Researcher: What is the target, and where does the binder sit?

Modeller: The target is peptide methionine sulfoxide reductase MsrA, which repairs oxidized methionine. The binder, a nanobody, is modelled on a site made mostly of helices and loops, rich in aromatic and charged side chains.

Researcher: Here is the target sequence: MFNFKILIFIYIIFFSPNLMATPKTEKATFAGGCFWCMEGPFESLPGVISVVAGYSGGKEFYPTYQEVSRGKTGHRESVQIEFDSSKIRYEELLTVFWNQIDPTDNGGQFADRGNQYRTGIFYHNQTQKKAAEKSKREISESKKFPGSIVVEIIPFTSFYPAEDYHQNYYKTNSEQYKKYKKYSGREDYLEKMCRQR

And the starting nanobody: QLQLVESGGGLVQAGGSMRLSCAASGSVSLENVGWHRQAPGKQRELVAAISRHGAGYDDSVKGRFTISRDNTKNTVYLQMNSLKVEDTAVYYCARLENGHGLTWKYWGQGTQVTVSS

Predicted starting complex, target first:
């Protein structure tokens, strides 16, 4: 009887259900110029659930590509990333972001000029804001770039997915995407910056 | 009316070098410019482009051609080295209007490059 009670107690301890929190997903929103170029670098990362190309930062509701591309809205071409924060940290996404852009360009990115192509970090909470500010200070202090770091850190307000034909353009229109990346100057710039790292 | 003017073409022997120039009539930034060429009986093709911080090249000219810009002269250059007979074409410069669609405007009249064997 005594040993039987001890065995039951041990079985209960070993078979007790674990109280686990549901894995927390978070969103990150970045503007890095042409959103075709911004999807691939994030989609390959373990812990990234989805990457959606779209529009953010403007006051206009449900903007079309034509409206944004004419520069008549406050929206920027952006990607929104859903990620599992138990598998990948927001700071790792920031590292990828900084590696994809010219952070000294206040007028757009590479051959793409206008407000819709300006860089930005759209923070979803104060933790993201602090991480973005820290990463921007680290980039600025590195002296890696020849000018001031002009990437804006902006409160997130809205994100509108772009039209379906824009999603995964680097896969579905790979030849045109490669020509764009080559002749916009983005490919050459990123190769040069990779060699300096 | 913006108009680009190409110059520097001529006759050169295979293996030789030549530099083409692209200038704007008037005071216009040539920040985003591409060099195109059209060989006899062929469609016009882009061979090199320059933007604010980078350049891109067609595979057939990469390593032999270099595009550059002199902002003090508002002029874009195409340095062509190790020229081959197949580089024979009329060369045009044009301004890039939209990187997303690779749309070009303000085509010049062109300059003939002839590479003899």
């Amino acid at each position: 009887m005594f040993n039987f009670k001890i065995l039951i107690f041990i079985y209960i301890i070993f078979f007790s259900p674990n109280l686990m929190a549901t894995p927390k997903t978070e969103k990150a929103t970045f503007a890095g110029g042409c959103f075709w170029c911004m999807e691939g670098p994030f989609e390959s990362l373990p812990g990234v659930i989805s990457v959606v190309a779209g529009y953010s930062g403007g006051k206009e509701f449900y903007p079309t590509y034509q409206e944004v591309s004419r520069g008549k809205t406050g929206h920027r071409e952006s990607v929104q990333i859903e990620f599992d924060s138990s598998k990948i940290r927001y700071e790792e996404l920031l590292t990828v972001f900084w590696n994809q852009i010219d952070p000294t360009d206040n007028g757009g990115q590479f051959a793409d000029r206008g407000n819709q192509y300006r860089t930005g970090i759209f923070y979803h909470n104060q933790t993201q804001k602090k991480a973005a500010e820290k990463s921007k200070r680290e980039i600025s202090e590195s002296k890696k770039f020849p000018g001031s770091i002009v990437v804006e850190i902006i409160p997130f307000t809205s994100f509108y997915p772009a039209e379906d034909y824009h999603q995964n353009y680097y896969k579905t229109n790979s030849e045109q995407y490669k020509k764009y990346k080559k002749y916009s100057g983005r490919e050459d710039y990123l190769e040069k910056m990779c060699r300096q790292r | 009316q913006l108009q680009l003017v190409e110059s520097g073409g001529g006759l050169v022997q295979a293996g030789g070098s030549m530099r083409l120039s692209c200038a704007a009539s008037g005071s216009v930034s040539l920040e985003n410019v591409g060099w195109h060429r059209q060989a006899p009986g062929k469609q016009r093709e882009l061979v090199a482009a320059i933007s604010r911080h980078g350049a891109g090249y067609d595979d057939s000219v990469k390593g032999r051609f270099t595009i550059s810009r002199d902002n003090t002269k508002n002029t874009v250059y195409l340095q062509m080295n190790s020229l081959k007979v197949e580089d024979t074409a009329v060369y045009y410069c044009a301004r890039l209007e939209n990187g997303h669609g690779l749309t070009w405007k303000y085509w010049g009249q062109g300059t003939q490059v002839t590479v003899s064997s």

Modeller: Numbering runs sequentially along each chain, with no antibody scheme. All structures and effects of replacements here are computed predictions, not measurements. Each variant is compared with its parent, the best design so far.

Researcher: What does Ser51→Ile in CDR2 do?

Modeller: Predicted binding is essentially unchanged, so the parent stays. Serine touches target Ala111 and hydrogen-bonds to the backbone of target Ser184. Isoleucine trades that bond for wider packing against target Phe110, Ala111 and Ser184, while binder Tyr57 loses its backbone bond to target Lys182. The gains and losses may cancel.

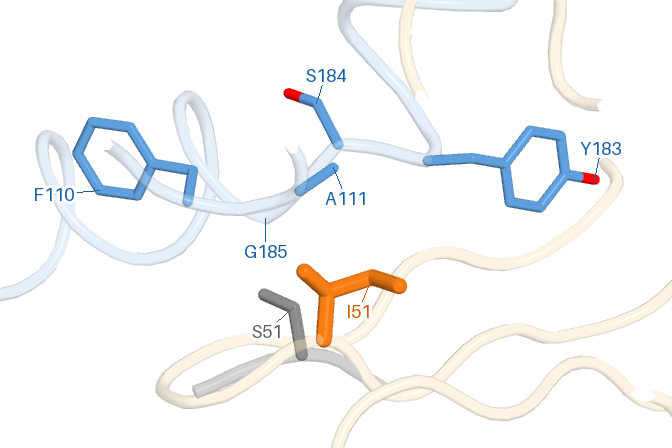
Ser51→Ile beside target Phe110, Ala111 and Ser184, with the old side chain gray, the new one orange and target residues blue. Throughout, dashed lines are the polar contacts of just the one model drawn; the discussion ignores those that don't recur across predictions.

Researcher: And His100→Tyr in CDR3?

Modeller: That variant ranks lower. Histidine nestles among target Cys34, Trp36, Tyr65 and Tyr180, hydrogen-bonding to Tyr65. Tyrosine bonds instead to target Glu77 and the Phe35 backbone, and meets Tyr117 in place of Tyr180. The larger ring may suit this pocket less well, though the contacts alone do not explain the drop.

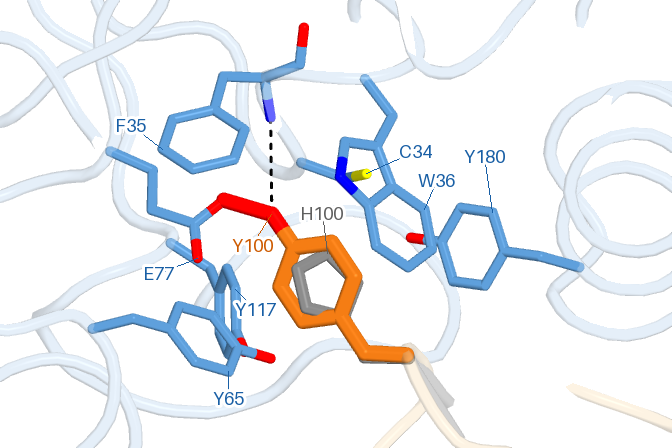
His100→Tyr among target Cys34, Trp36, Tyr65 and Glu77.

Researcher: What about His53→Phe with Asp58→Val, both in CDR2?

Modeller: Together they are predicted to weaken binding. Phenylalanine cannot keep histidine's hydrogen bond to target Asp102, and lies against target Phe110, Gly185, Asp188 and Tyr189. Valine only grazes target Tyr183, where aspartate made a backbone hydrogen bond. Binder Ser51 loses its bond too, so missing polar contacts may be the cost, but neither replacement can be singled out.

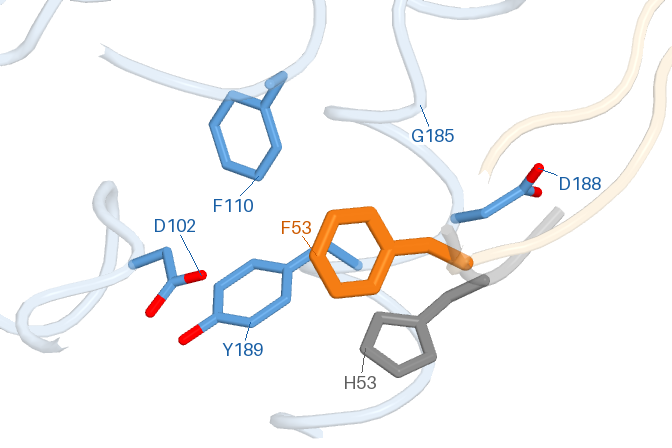
His53→Phe near target Asp102, Phe110 and Tyr189, with the old binder laid onto the new pose.

Researcher: How does Asp58→Gly fare alongside Asn98→Ser in CDR3?

Modeller: This variant is expected to be a stronger binder and becomes the parent. Glycine preserves the backbone bond to target Tyr183, which needs no side chain. Asparagine hardly reaches target Asp112, whereas serine rests against it and hydrogen-bonds to the backbone of target Arg113. Binder Asn32 also gains a bond to the target's Ala111 backbone. A closer fit to this loop may explain the pair's advantage.

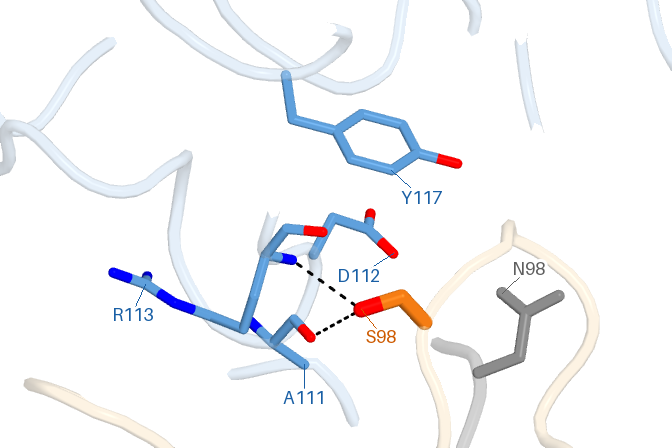
Asn98→Ser beside target Ala111, Asp112 and Arg113.

Researcher: What happens with Gly58→Phe?

Modeller: It ranks below the new parent, so glycine stays. Both residues make the same backbone bond to target Tyr183, and the ring adds no contact. The interface offers no clear reason for the decline.

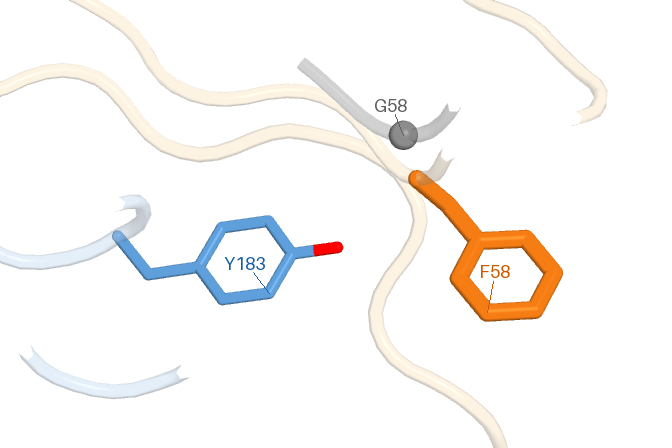
Gly58→Phe next to target Tyr183.

Researcher: And Leu96→Gly in CDR3?

Modeller: Binding is predicted to weaken. Leucine leans on target Ala111, while glycine has no lasting contact. Binder Ser98 and Leu102 also lose their packing against target Asp112 and Lys179, respectively. A salt bridge appears between binder Glu31 and target Arg113, but apparently does not compensate. Leucine may help hold CDR3 in shape.

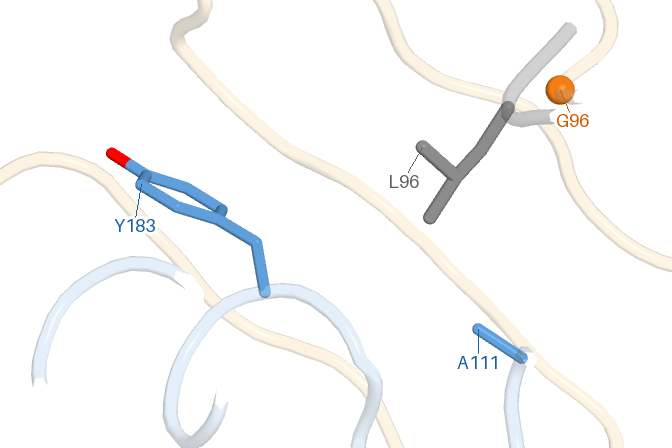
Leu96→Gly near target Ala111 and Tyr183.

Researcher: What does Ser51→Ala give?

Modeller: It is predicted to strengthen binding and is carried forward. Alanine keeps the contact with target Ala111 and gives up the hydrogen bond to the target's Ser184 backbone. Burying a hydroxyl means stripping away its water, and that bond may not have repaid the cost.

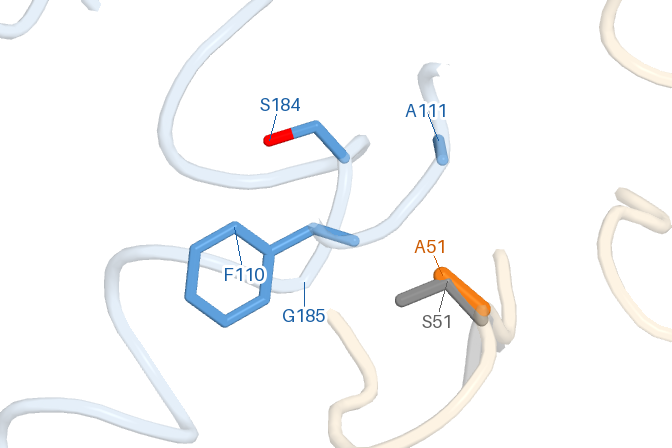
Ser51→Ala beside target Ala111 and Ser184.

Researcher: How about Ala51→Phe with Gly56→Asn, also in CDR2?

Modeller: That variant ranks far lower. Position 51 leaves target Ala111 for Tyr183, Ser184 and Gly185. Asparagine bonds to the backbone of target Lys182, which glycine only brushed, but binder Ala55 and Tyr57 lose their backbone bonds to target Asp188 and Lys182. The added bulk may displace CDR2, though the pair leaves each replacement's share open.

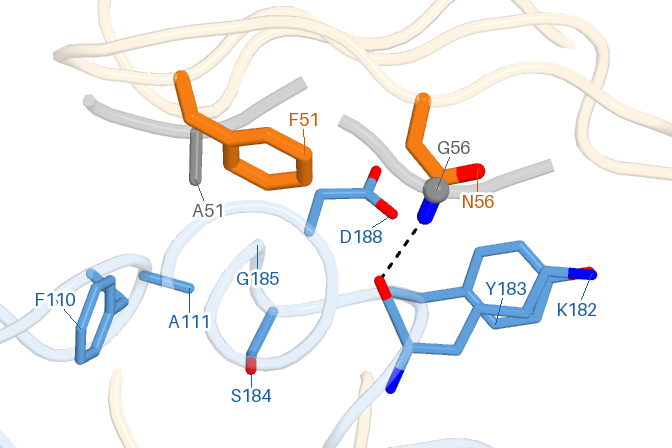
Ala51→Phe and Gly56→Asn near target Ala111, Lys182, Tyr183 and Ser184.

Researcher: And Leu96→Met with Gly99→Val in CDR3?

Modeller: The result is expected to be a weaker binder. Methionine settles against target Ala111, which leucine only skims in this parent. Valine contacts target Ala111, Asp112, Tyr180 and Ser184, but glycine's backbone bonds to target Asp112 and Tyr117 disappear, as does binder Ser98's bond to target Arg113. Extra packing seems a poor exchange for those bonds.

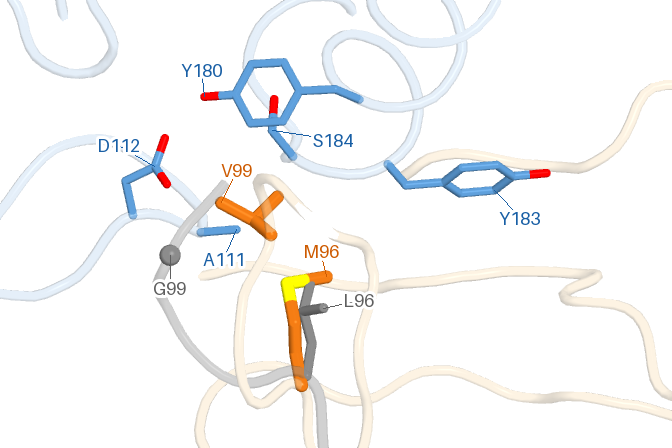
Leu96→Met and Gly99→Val near target Ala111, Asp112 and Tyr180, with the old binder laid onto the new pose.

Researcher: What does Ala51→Phe do alone?

Modeller: It is predicted to weaken binding sharply. Alanine sits against target Ala111, but the phenylalanine variant cannot be placed reliably, so its contacts are unknown. This replacement is therefore damaging even without Gly56→Asn. Since isoleucine is tolerated, the space probably admits some bulk but not a rigid aromatic ring.

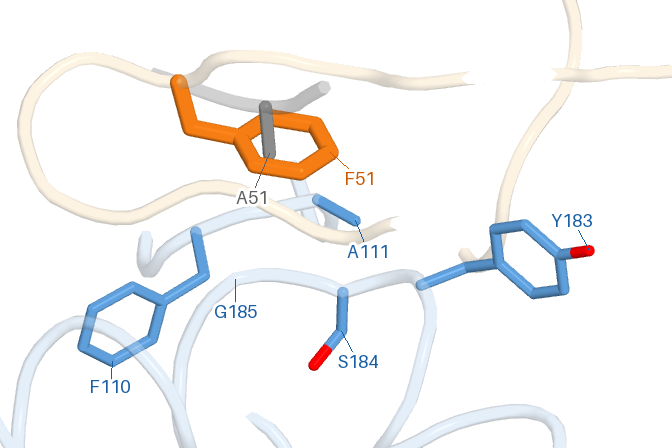
Ala51→Phe with target Phe110, Ala111 and Ser184.

Researcher: What about His53→Gly?

Modeller: It ranks higher and becomes the parent. Histidine's bond to target Asp102 and contact with target Tyr189 give way to a backbone bond to target Lys192. Binder Ala51, Arg52 and Leu96 gain packing against target Ser184, Phe110 and Ala111, respectively. Removing the side chain may let the nanobody seat more closely.

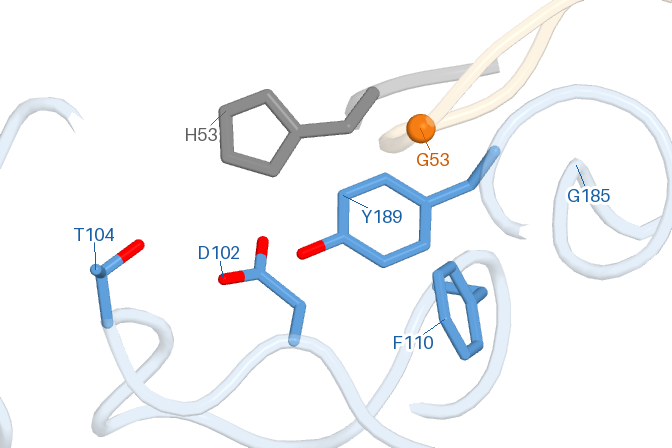
His53→Gly near target Asp102, Phe110 and Tyr189.

Researcher: How does Gly53→Arg with His100→Asp compare?

Modeller: It is expected to be a much weaker binder. Arginine forms a salt bridge with target Asp102 and a hydrogen bond to target Thr104, but the bond to target Lys192 goes. In this parent, histidine contacts target Cys34, Phe35, Trp36, Tyr65, Tyr117 and Tyr180 and bonds to Glu77. Aspartate retains only Tyr65. A short, negative side chain plausibly suits an aromatic pocket containing glutamate poorly, although either replacement could contribute.

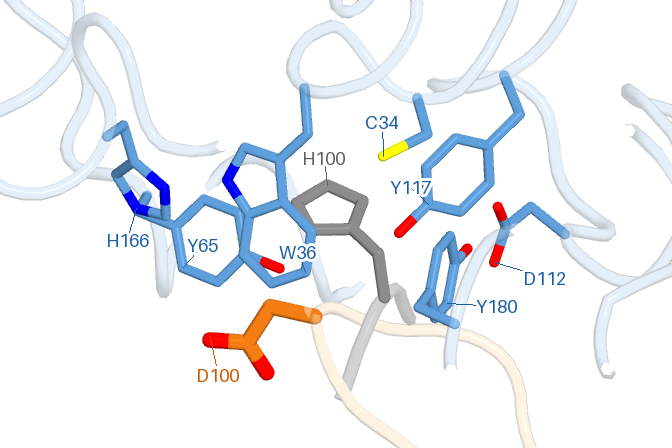
His100→Asp among target Cys34, Trp36, Tyr65 and Tyr180.

Researcher: And Arg52→Ser in CDR2 with Leu102→Asn in CDR3?

Modeller: Predicted binding is far weaker. Serine still touches target Phe110 but cannot replace arginine's salt bridge to target Asp105. Leucine lies against target Lys179, Tyr180 and Tyr183, where the polar asparagine finds no stable partner. A charge pair and a hydrophobic contact vanish together, so their costs cannot be separated.

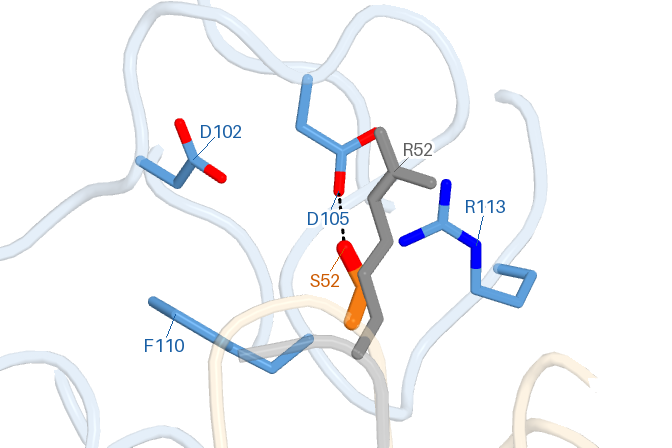
Arg52→Ser near target Asp105, Phe110 and Arg113.

Researcher: What does Gly58→Asp do?

Modeller: It ranks about level with the parent, which keeps glycine. The backbone bond to target Tyr183 persists either way. This suggests that Asn98→Ser supplied the earlier paired gain, although the surrounding sequence has since changed.

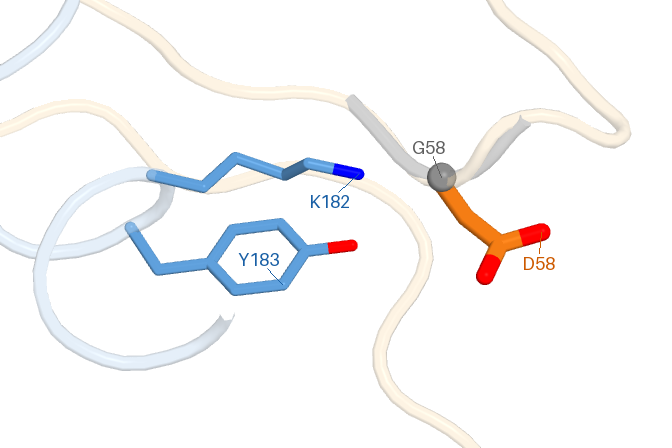
Gly58→Asp beside target Lys182 and Tyr183.

Researcher: How about Arg52→Ile with Gly53→Tyr?

Modeller: The pair is predicted to weaken binding greatly. Isoleucine touches target Arg113 and removes the close approach of two positive charges, but forfeits the salt bridge to target Asp105 and the contact with target Phe110. Tyrosine meets target Tyr189 without glycine's bond to target Lys192. Losses at either position could be responsible.

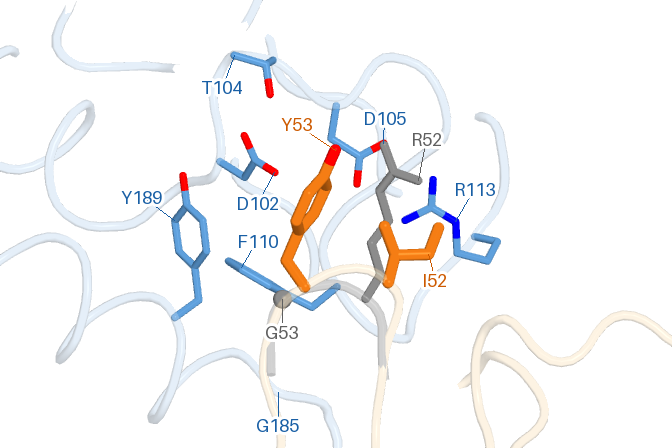
Arg52→Ile and Gly53→Tyr near target Asp105, Phe110, Arg113 and Tyr189.

Researcher: Which design ranks highest overall?

Modeller: The one carrying Ser51→Ala, His53→Gly, Asp58→Gly and Asn98→Ser. It ranks far above the start, and its interface is predicted with confidence.

Its sequence is: QLQLVESGGGLVQAGGSMRLSCAASGSVSLENVGWHRQAPGKQRELVAAIARGGAGYGDSVKGRFTISRDNTKNTVYLQMNSLKVEDTAVYYCARLESGHGLTWKYWGQGTQVTVSS

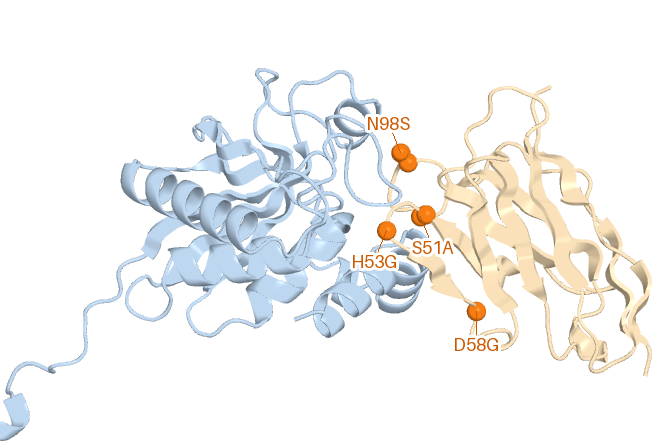
The final complex, with the target pale blue, the binder pale orange and the side chains that differ from the start as orange spheres.

Researcher: What does this target want from a binder?

Modeller: In CDR3, the predictions favor His100 in the target's aromatic pocket and Leu96 beside target Ala111. With less certainty, because the evidence comes from paired replacements, they favor small Ser98 and Gly99 bonding to that same target loop, and hydrophobic Leu102 against target Tyr180 and Tyr183.

In CDR2, they favor a small nonpolar residue at 51, glycine at 53 and probably a positive Arg52 facing target Asp105. Backbone bonds from binder positions 53, 55, 57 and 58 line this side of the interface, and 58 accepts glycine or aspartate.

They argue against phenylalanine at binder positions 51 and 58, tyrosine at 100 and glycine at 96, and more tentatively against bulk at 53 or 99 and aspartate at 100. Larger side chains often add contacts here without improving predicted binding, especially when backbone hydrogen bonds are lost.